# A minibinder against a winged helix protein

The target is a winged helix DNA-binding domain-containing protein from Lachnospiraceae.

Target sequence: MEIHSIPEAFQTKLRLAILSSLLTGKKSFRELKEITSSTDGNLGAQIKKLDELGYVEIEKAFVNNKPQTTCDITAFGREQFKEYVEMLEKLLKPKN

Starting binder, 93 residues: EEEEEEEEEEEELSEEKIERAREVLRELRRSGGYMTVAEFEEFVRSSGMFSPRFIRLATRIYERRRRFIRNEESRALLYRVMFALLVNDLLLA

Computed backbone of the complex, before any changes:
Amino acid sequence: MEIHSIPEAFQTKLRLAILSSLLTGKKSFRELKEITSSTDGNLGAQIKKLDELGYVEIEKAFVNNKPQTTCDITAFGREQFKEYVEMLEKLLKPKN
Amino acid sequence: EEEEEEEEEEEELSEEKIERAREVLRELRRSGGYMTVAEFEEFVRSSGMFSPRFIRLATRIYERRRRFIRNEESRALLYRVMFALLVNDLLLA
Repeated sequence: MEIHSIPEAFQTKLRLAILSSLLTGKKSFRELKEITSSTDGNLGAQIKKLDELGYVEIEKAFVNNKPQTTCDITAFGREQFKEYVEMLEKLLKPKN
Repeated sequence: EEEEEEEEEEEELSEEKIERAREVLRELRRSGGYMTVAEFEEFVRSSGMFSPRFIRLATRIYERRRRFIRNEESRALLYRVMFALLVNDLLLA
């Protein structure tokens, strides 16, 4: 596995941070922004890209009559994250 | 600004950078989720390999995920996730 073969979904630091945060459950846009300290524009663009790639899904709902956007990692996203971690572990395999 | 240590962090991984990463990440694995949030932050900071902004990000993720440790499996998962975050940051520099 070559370093330059990093899947597109993991090619920004922010995307990996988003996906890792979602492993513990879906989160609102505001929660993800707080975790990542990103701008609205950048966070939105990265979430949109992850959605296009099939790694996350976006839910829009109303909570107390306010619109709320939540993001959740898909089963595909979870599996791809697991495979990426395994790849990194092999690349940087610790010595006994 | 584009005048930071120019491309050092954006270049291809060198063998030296990989070996330094291995040493730090080996220690992370041995710690296995037993670090407090403050200990984790200092561990990452003292390595000298990560920007202050990234240290902040990683620490917040560690803090939030630590709350979900319920057994050795979830503890091991925490450190695999943090391992991936740290390595990915180094690869993308």

The site on the target is mainly helical, taking in residues from K13 to T24, the pair I35 and T36, and a stretch from F81 to L92. Neighbouring loops and the chain ends complete it. Every structure and binding effect described here comes from computation, not measurement. Each round makes one or two swaps in the binder and compares the result with the baseline, the best design up to that point.

## 1. F54Y

F54Y on the target is a probable impairment, and a large one. Binder F54, in helix 3, has no lasting contact with the target, and with tyrosine the complex cannot be modelled reliably. The contacts do not explain why one added hydroxyl costs so much. The starting design remains the baseline.

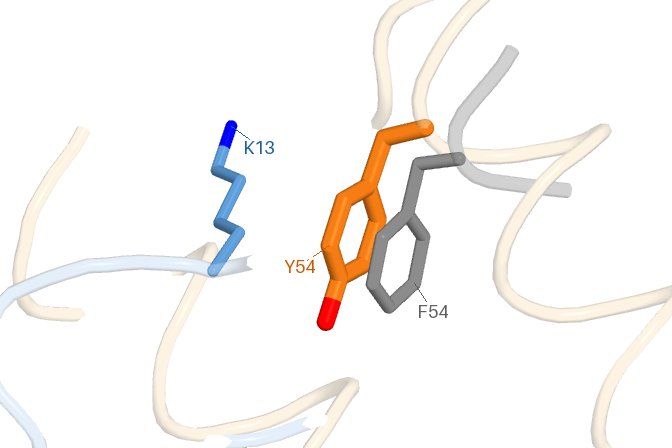
F54Y beside target K13, with the old side chain in gray, the new one in orange and the target in blue. Each close-up shows one of several predicted models, with close polar atoms joined by dashes; the text goes by what most predictions agree on, which may be fewer bonds.

## 2. R65L

In terms of predicted binding, R65L makes the binder superior to the baseline. The arginine, in helix 3, hydrogen-bonds to the backbone of target S20 and rests against T24; leucine keeps only the T24 contact. Elsewhere, binder I61 reaches target S20, binder F83 meets target V85, and binder R22 adds a hydrogen bond to the backbone of target L92. A compact nonpolar side chain may let the surfaces settle together without burying a charge. The swap is carried forward.

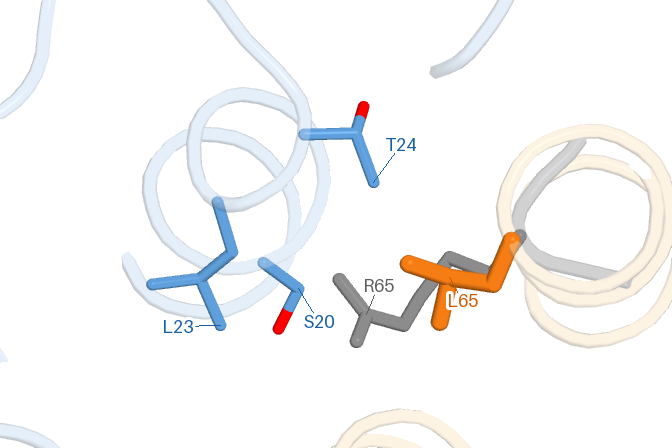
R65L with target S20, L23 and T24.

## 3. Y79F

Upon Y79F, the complex is expected to form about as readily as before. Binder Y79, in helix 4, only grazes target E89, and phenylalanine has no persistent partner. Binder L85 gains target A17 while binder L65 loses target T24. The hydroxyl appears dispensable, and the baseline stands.

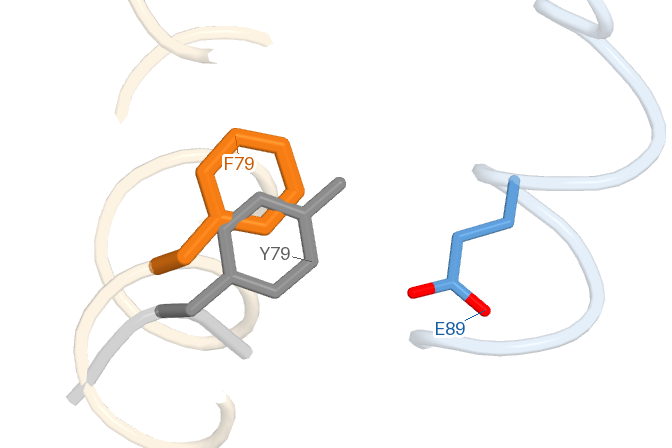
Y79F near target E89.

## 4. R80M

R80M on the target is a probable wash. At this helix 4 position, both arginine and methionine lie against target V85, which suggests that the contact needs only a long, flexible stem. Small shifts elsewhere, including a hydrogen bond from binder R60 to the backbone of target I35, bring no net benefit. Arginine stays.

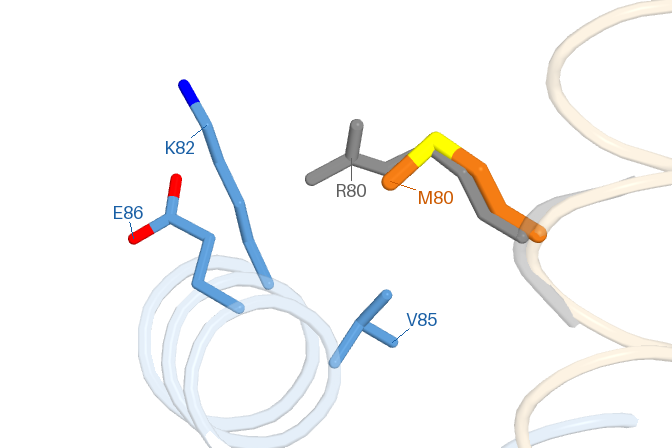
R80M with target K82, V85 and E86.

## 5. R64L and D89Y

Together, R64L and D89Y are predicted to make the binder superior to the baseline. In helix 3, position 64 trades contact with target I35 for target K27. In helix 4, position 89 gives up a salt bridge to target K13, but the tyrosine still lies against that lysine. Binder L85 also picks up target A17.

Lysine carries a hydrocarbon chain beneath its charge, so leucine or an aromatic ring can plausibly partner it. Neither swap is tested alone, so the gain belongs to the pair, and both enter the baseline.

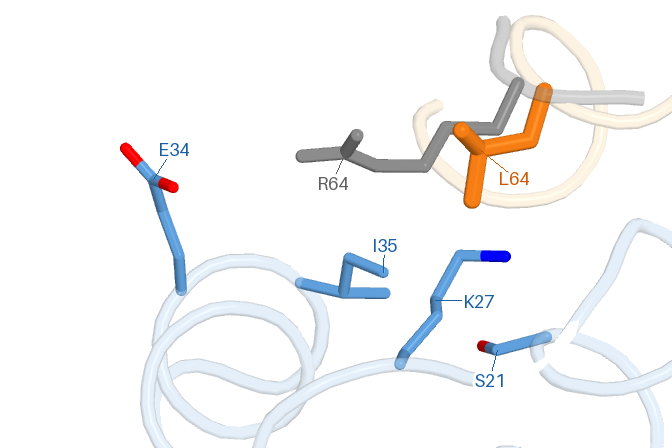
R64L among target S21, K27, E34 and I35.

## 6. E4D

With E4D, the modelled complex forms about as readily as the baseline's. Neither acid holds a contact with the target from this part of the binder's N-terminal loop, so shortening the side chain probably changes little. The swap is not kept.

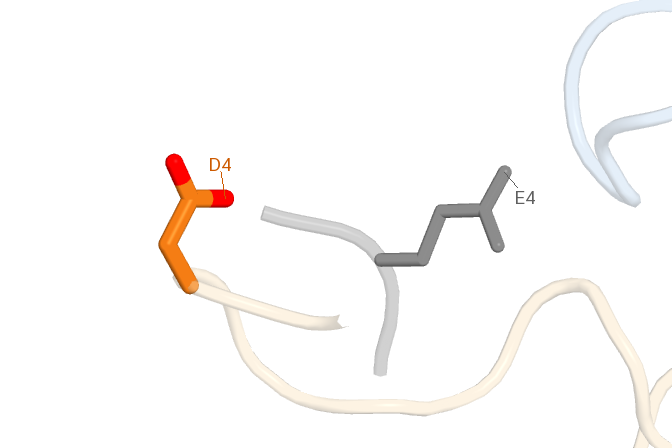
E4D, with the old binder laid onto the new pose and no target residue close enough to draw.

## 7. R53V

R53V is a probable wash against the target. Binder R53, in helix 3, donates a hydrogen bond to the backbone of target S37, whereas valine makes no regular contact. The bond seems to be worth little, perhaps because water satisfies the same groups equally well. The baseline keeps R53.

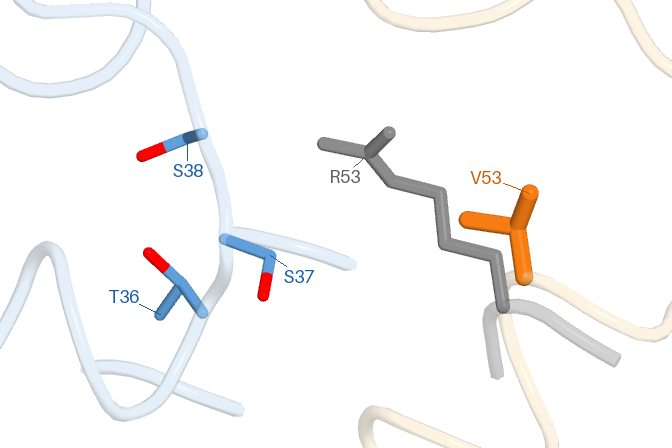
R53V with target T36, S37 and S38.

## 8. E8N

In computed binding, E8N leaves the binder on par with the baseline. Neither glutamate nor asparagine engages the target from this loop position, consistent with the charge being unimportant here. The baseline is unchanged.

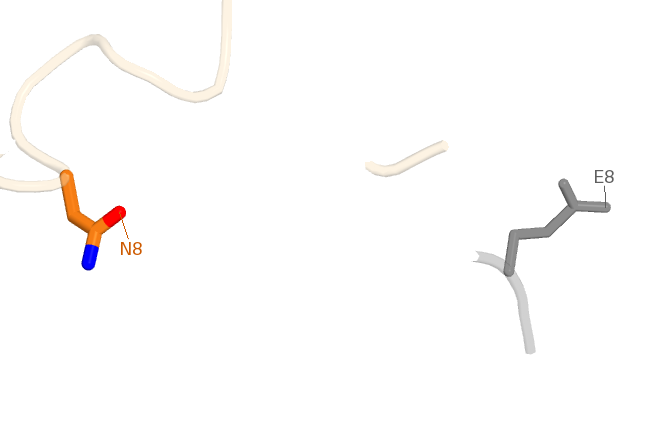
E8N, with the old binder superposed on the new pose and no target residue within drawing range.

## 9. L13I

Upon L13I, the complex is predicted to form more readily. In the baseline, this loop leucine has no stable hold on the target. Isoleucine nestles against target H4, I6 and L91, and its backbone hydrogen-bonds to that of H4. Binder I18 gains target L91 and binder L92 gains target I6, while binder L91 lets go of both.

Isoleucine branches next to the main chain and favors extended conformations, which may align the loop with the target's N-terminal segment. The swap joins the baseline.

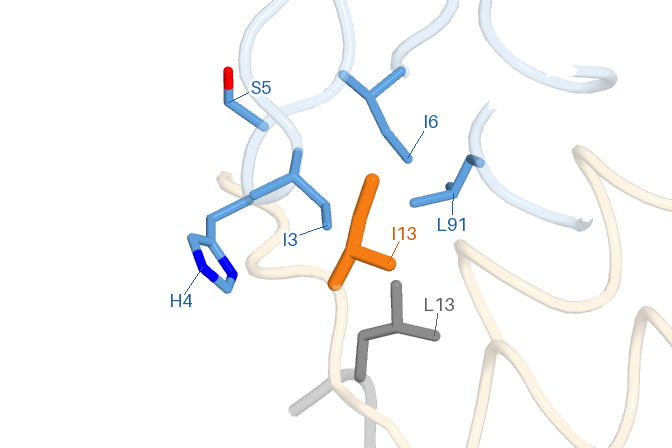
L13I with target I3, H4, S5, I6 and L91, the old binder laid onto the new pose.

## 10. R53Q and F68V

R53Q with F68V is a probable impairment. Both lie in helix 3: glutamine loses the hydrogen bond to the backbone of target S37, and valine still touches target T24. Binder I61 and V81 gain target S20, but binder I13 slips from target H4 and L91.

Since round 7 gives up the S37 bond harmlessly, the smaller side chain at 68 is a reasonable suspect, although the pair cannot establish this. Neither swap is retained.

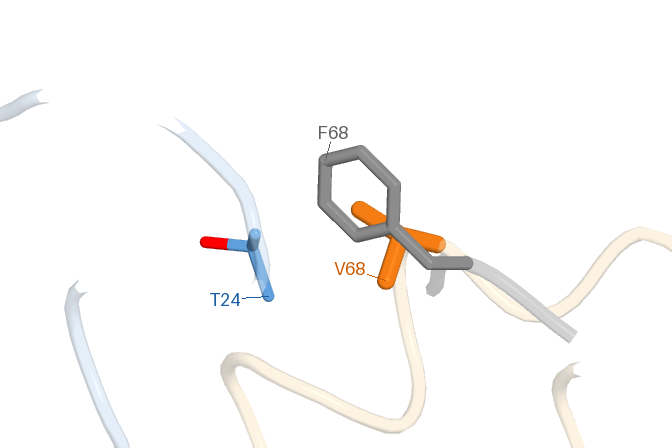
F68V beside target T24.

## 11. I61L and R80F

In terms of predicted binding, I61L and R80F make the binder far inferior to the baseline. In helix 3, leucine keeps the contact with target A17 and adds S21 and I35. In helix 4, phenylalanine touches target V85 and E89 but cannot reproduce arginine's salt bridge to the latter. Binder I18 loses target L91, and binder L92 loses target T12.

Leucine may crowd its neighbours, or the rigid ring may sit poorly beside an acid; the effects cannot be separated. Touching more residues evidently need not mean a better fit. Both swaps are dropped.

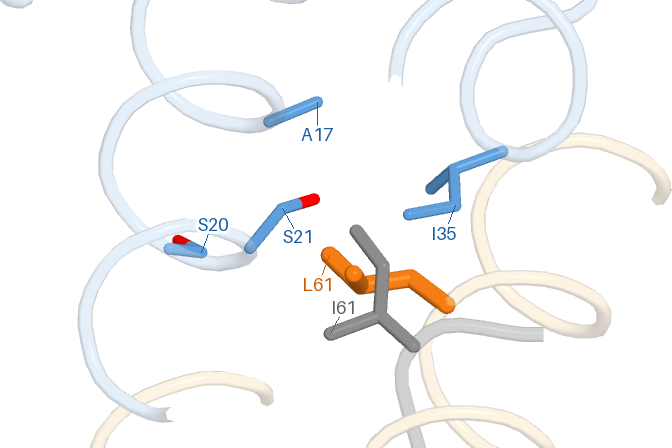
I61L among target A17, S20, S21 and I35.

## 12. E11K

After E11K, the complex is expected to form about as readily. Binder E11, in the N-terminal loop, leans on target I6, while lysine just brushes S5 and I6. Neither partner is charged, which may be why the charge reversal is tolerated. Glutamate remains.

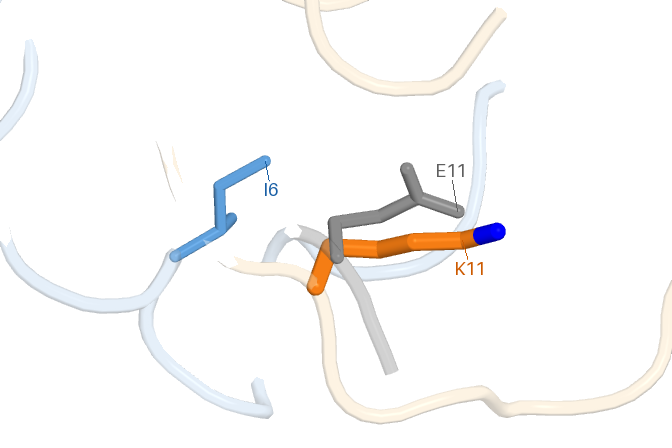
E11K near target I6.

## 13. F83L

F83L on the target is a probable wash. Binder F83, in helix 4, covers target L88, E89 and L92; leucine holds L88 and E89 but falls short of L92. Binder I13 also exchanges target H4 and L91 for M1. A smaller hydrophobe seems adequate but offers no advantage, so F83 stays.

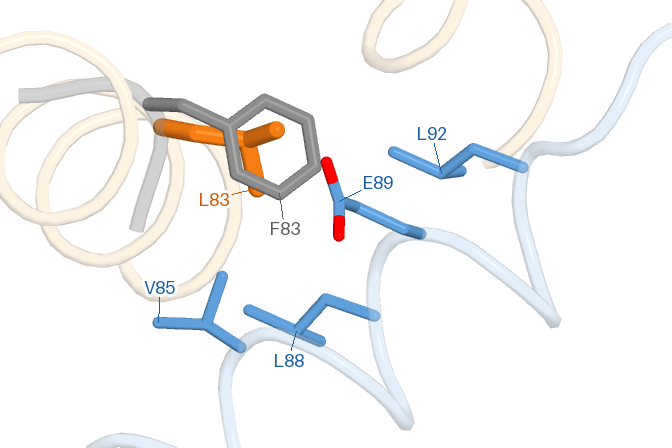
F83L with target V85, L88, E89 and L92.

## 14. A21D

A21D is predicted to leave the binder far inferior to the baseline. Binder A21, in helix 1, sets its methyl group against target L92. Aspartate loses that contact, the binder shifts on the target, and binder I13 and I18 both part from target L91. A carboxylate is costly to strip of water, and a leucine offers it nothing in return, which likely accounts for the displacement. Alanine is kept.

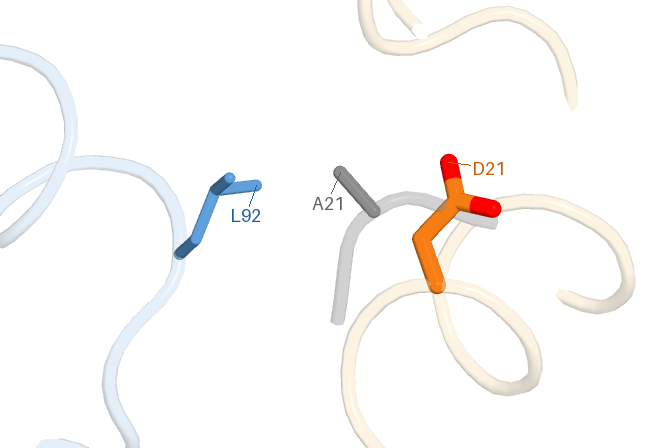
A21D beside target L92.

## 15. L64G

Upon L64G, the modelled complex forms much less readily. Binder L64 spans target S21 and K27, whereas glycine has no side chain to reach either. Binder I13 also loses its packing against target H4 and L91. Glycine probably leaves a gap at the interface and may loosen helix 3 as well. The baseline retains leucine.

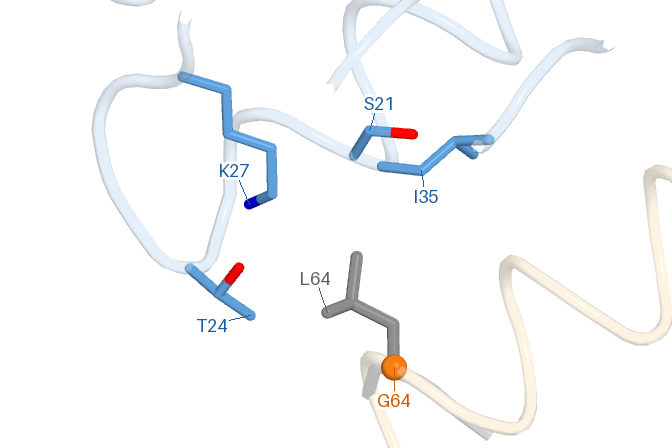
L64G with target S21, T24, K27 and I35.

## 16. F83M

F83M amounts to a probable wash. Like leucine at this helix 4 position, methionine keeps target L88 and E89 and gives up L92, again suggesting that nonpolar character matters more than the ring. Binder I13 loses packing against target H4 and L91 here too, so that loss alone is unlikely to explain the setbacks in other rounds. The swap is not adopted.

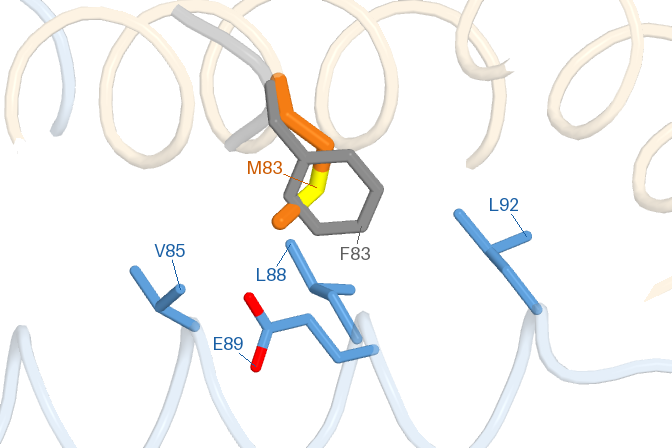
F83M with target V85, L88, E89 and L92.

## 17. R80F and F83R

In computed binding, R80F and F83R make the binder far inferior to the baseline. The swaps transpose a charge and a ring along helix 4. Binder F80 meets target K82 and V85, and the salt bridge to target E89 passes from position 80 to R83, which abandons the packing on target L88 and L92.

The relocated salt bridge apparently cannot make up for the lost nonpolar cover. However, R80F also features in the large decline of round 11, so either swap or both may be responsible. Neither is carried forward.

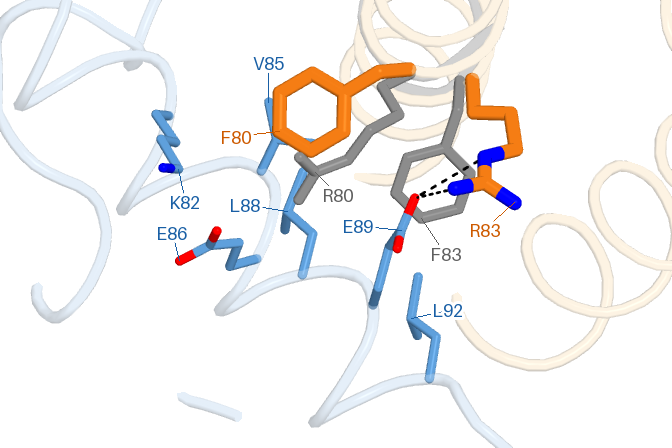
R80F and F83R with target K82, V85, E86, L88, E89 and L92.

## The resulting design

The best design overall comes from round 9 and carries L13I, R64L, R65L and D89Y. It is predicted to bind far better than the starting design.

Final sequence: EEEEEEEEEEEEISEEKIERAREVLRELRRSGGYMTVAEFEEFVRSSGMFSPRFIRLATRIYELLRRFIRNEESRALLYRVMFALLVNYLLLA

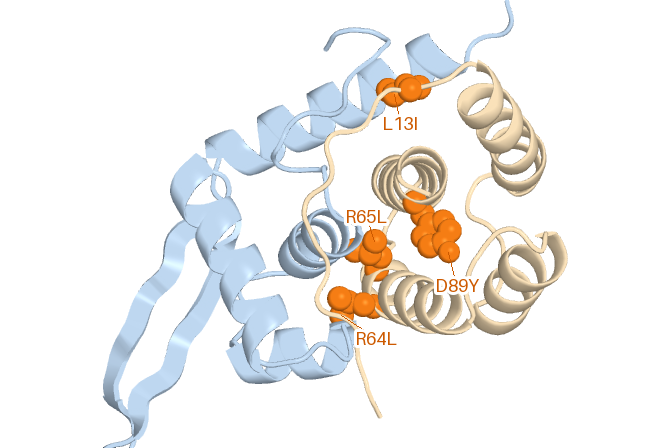
The whole final complex, with the target in pale blue, the binder in pale orange and the side chains that differ from the start as orange spheres.

## What the target wants from a binder

The predictions favor a largely nonpolar face, supported by hydrogen bonds to the target's backbone. In the binder's N-terminal loop, they prefer isoleucine to leucine at 13, where the main chain pairs with target H4. In helix 1, binder I18, A21 and L25 meet target L91 and L92, and position 21 appears to need a small, uncharged side chain.

Along helix 3, the models favor hydrophobes: binder L57 and I61 against target A17, binder L64 against target S21 and K27, binder F68 against target T24, and leucine over arginine at 65. Along helix 4, position 83 accepts phenylalanine, leucine or methionine over target L88, and position 80 accepts arginine or methionine over target V85. Binder Y89 against target K13 is favored in combination with binder L64. Binder R22 hydrogen-bonds to the target backbone from L91 to K93, and binder N88 to target Y84 and the F10 backbone, though no swap tests either.

Predicted binding is indifferent to the single swaps tried at binder positions 4, 8, 11, 53 and 79. The predictions argue against aspartate at 21, tyrosine at 54 and glycine at 64, against R53Q with F68V, and against R80F with either I61L or F83R.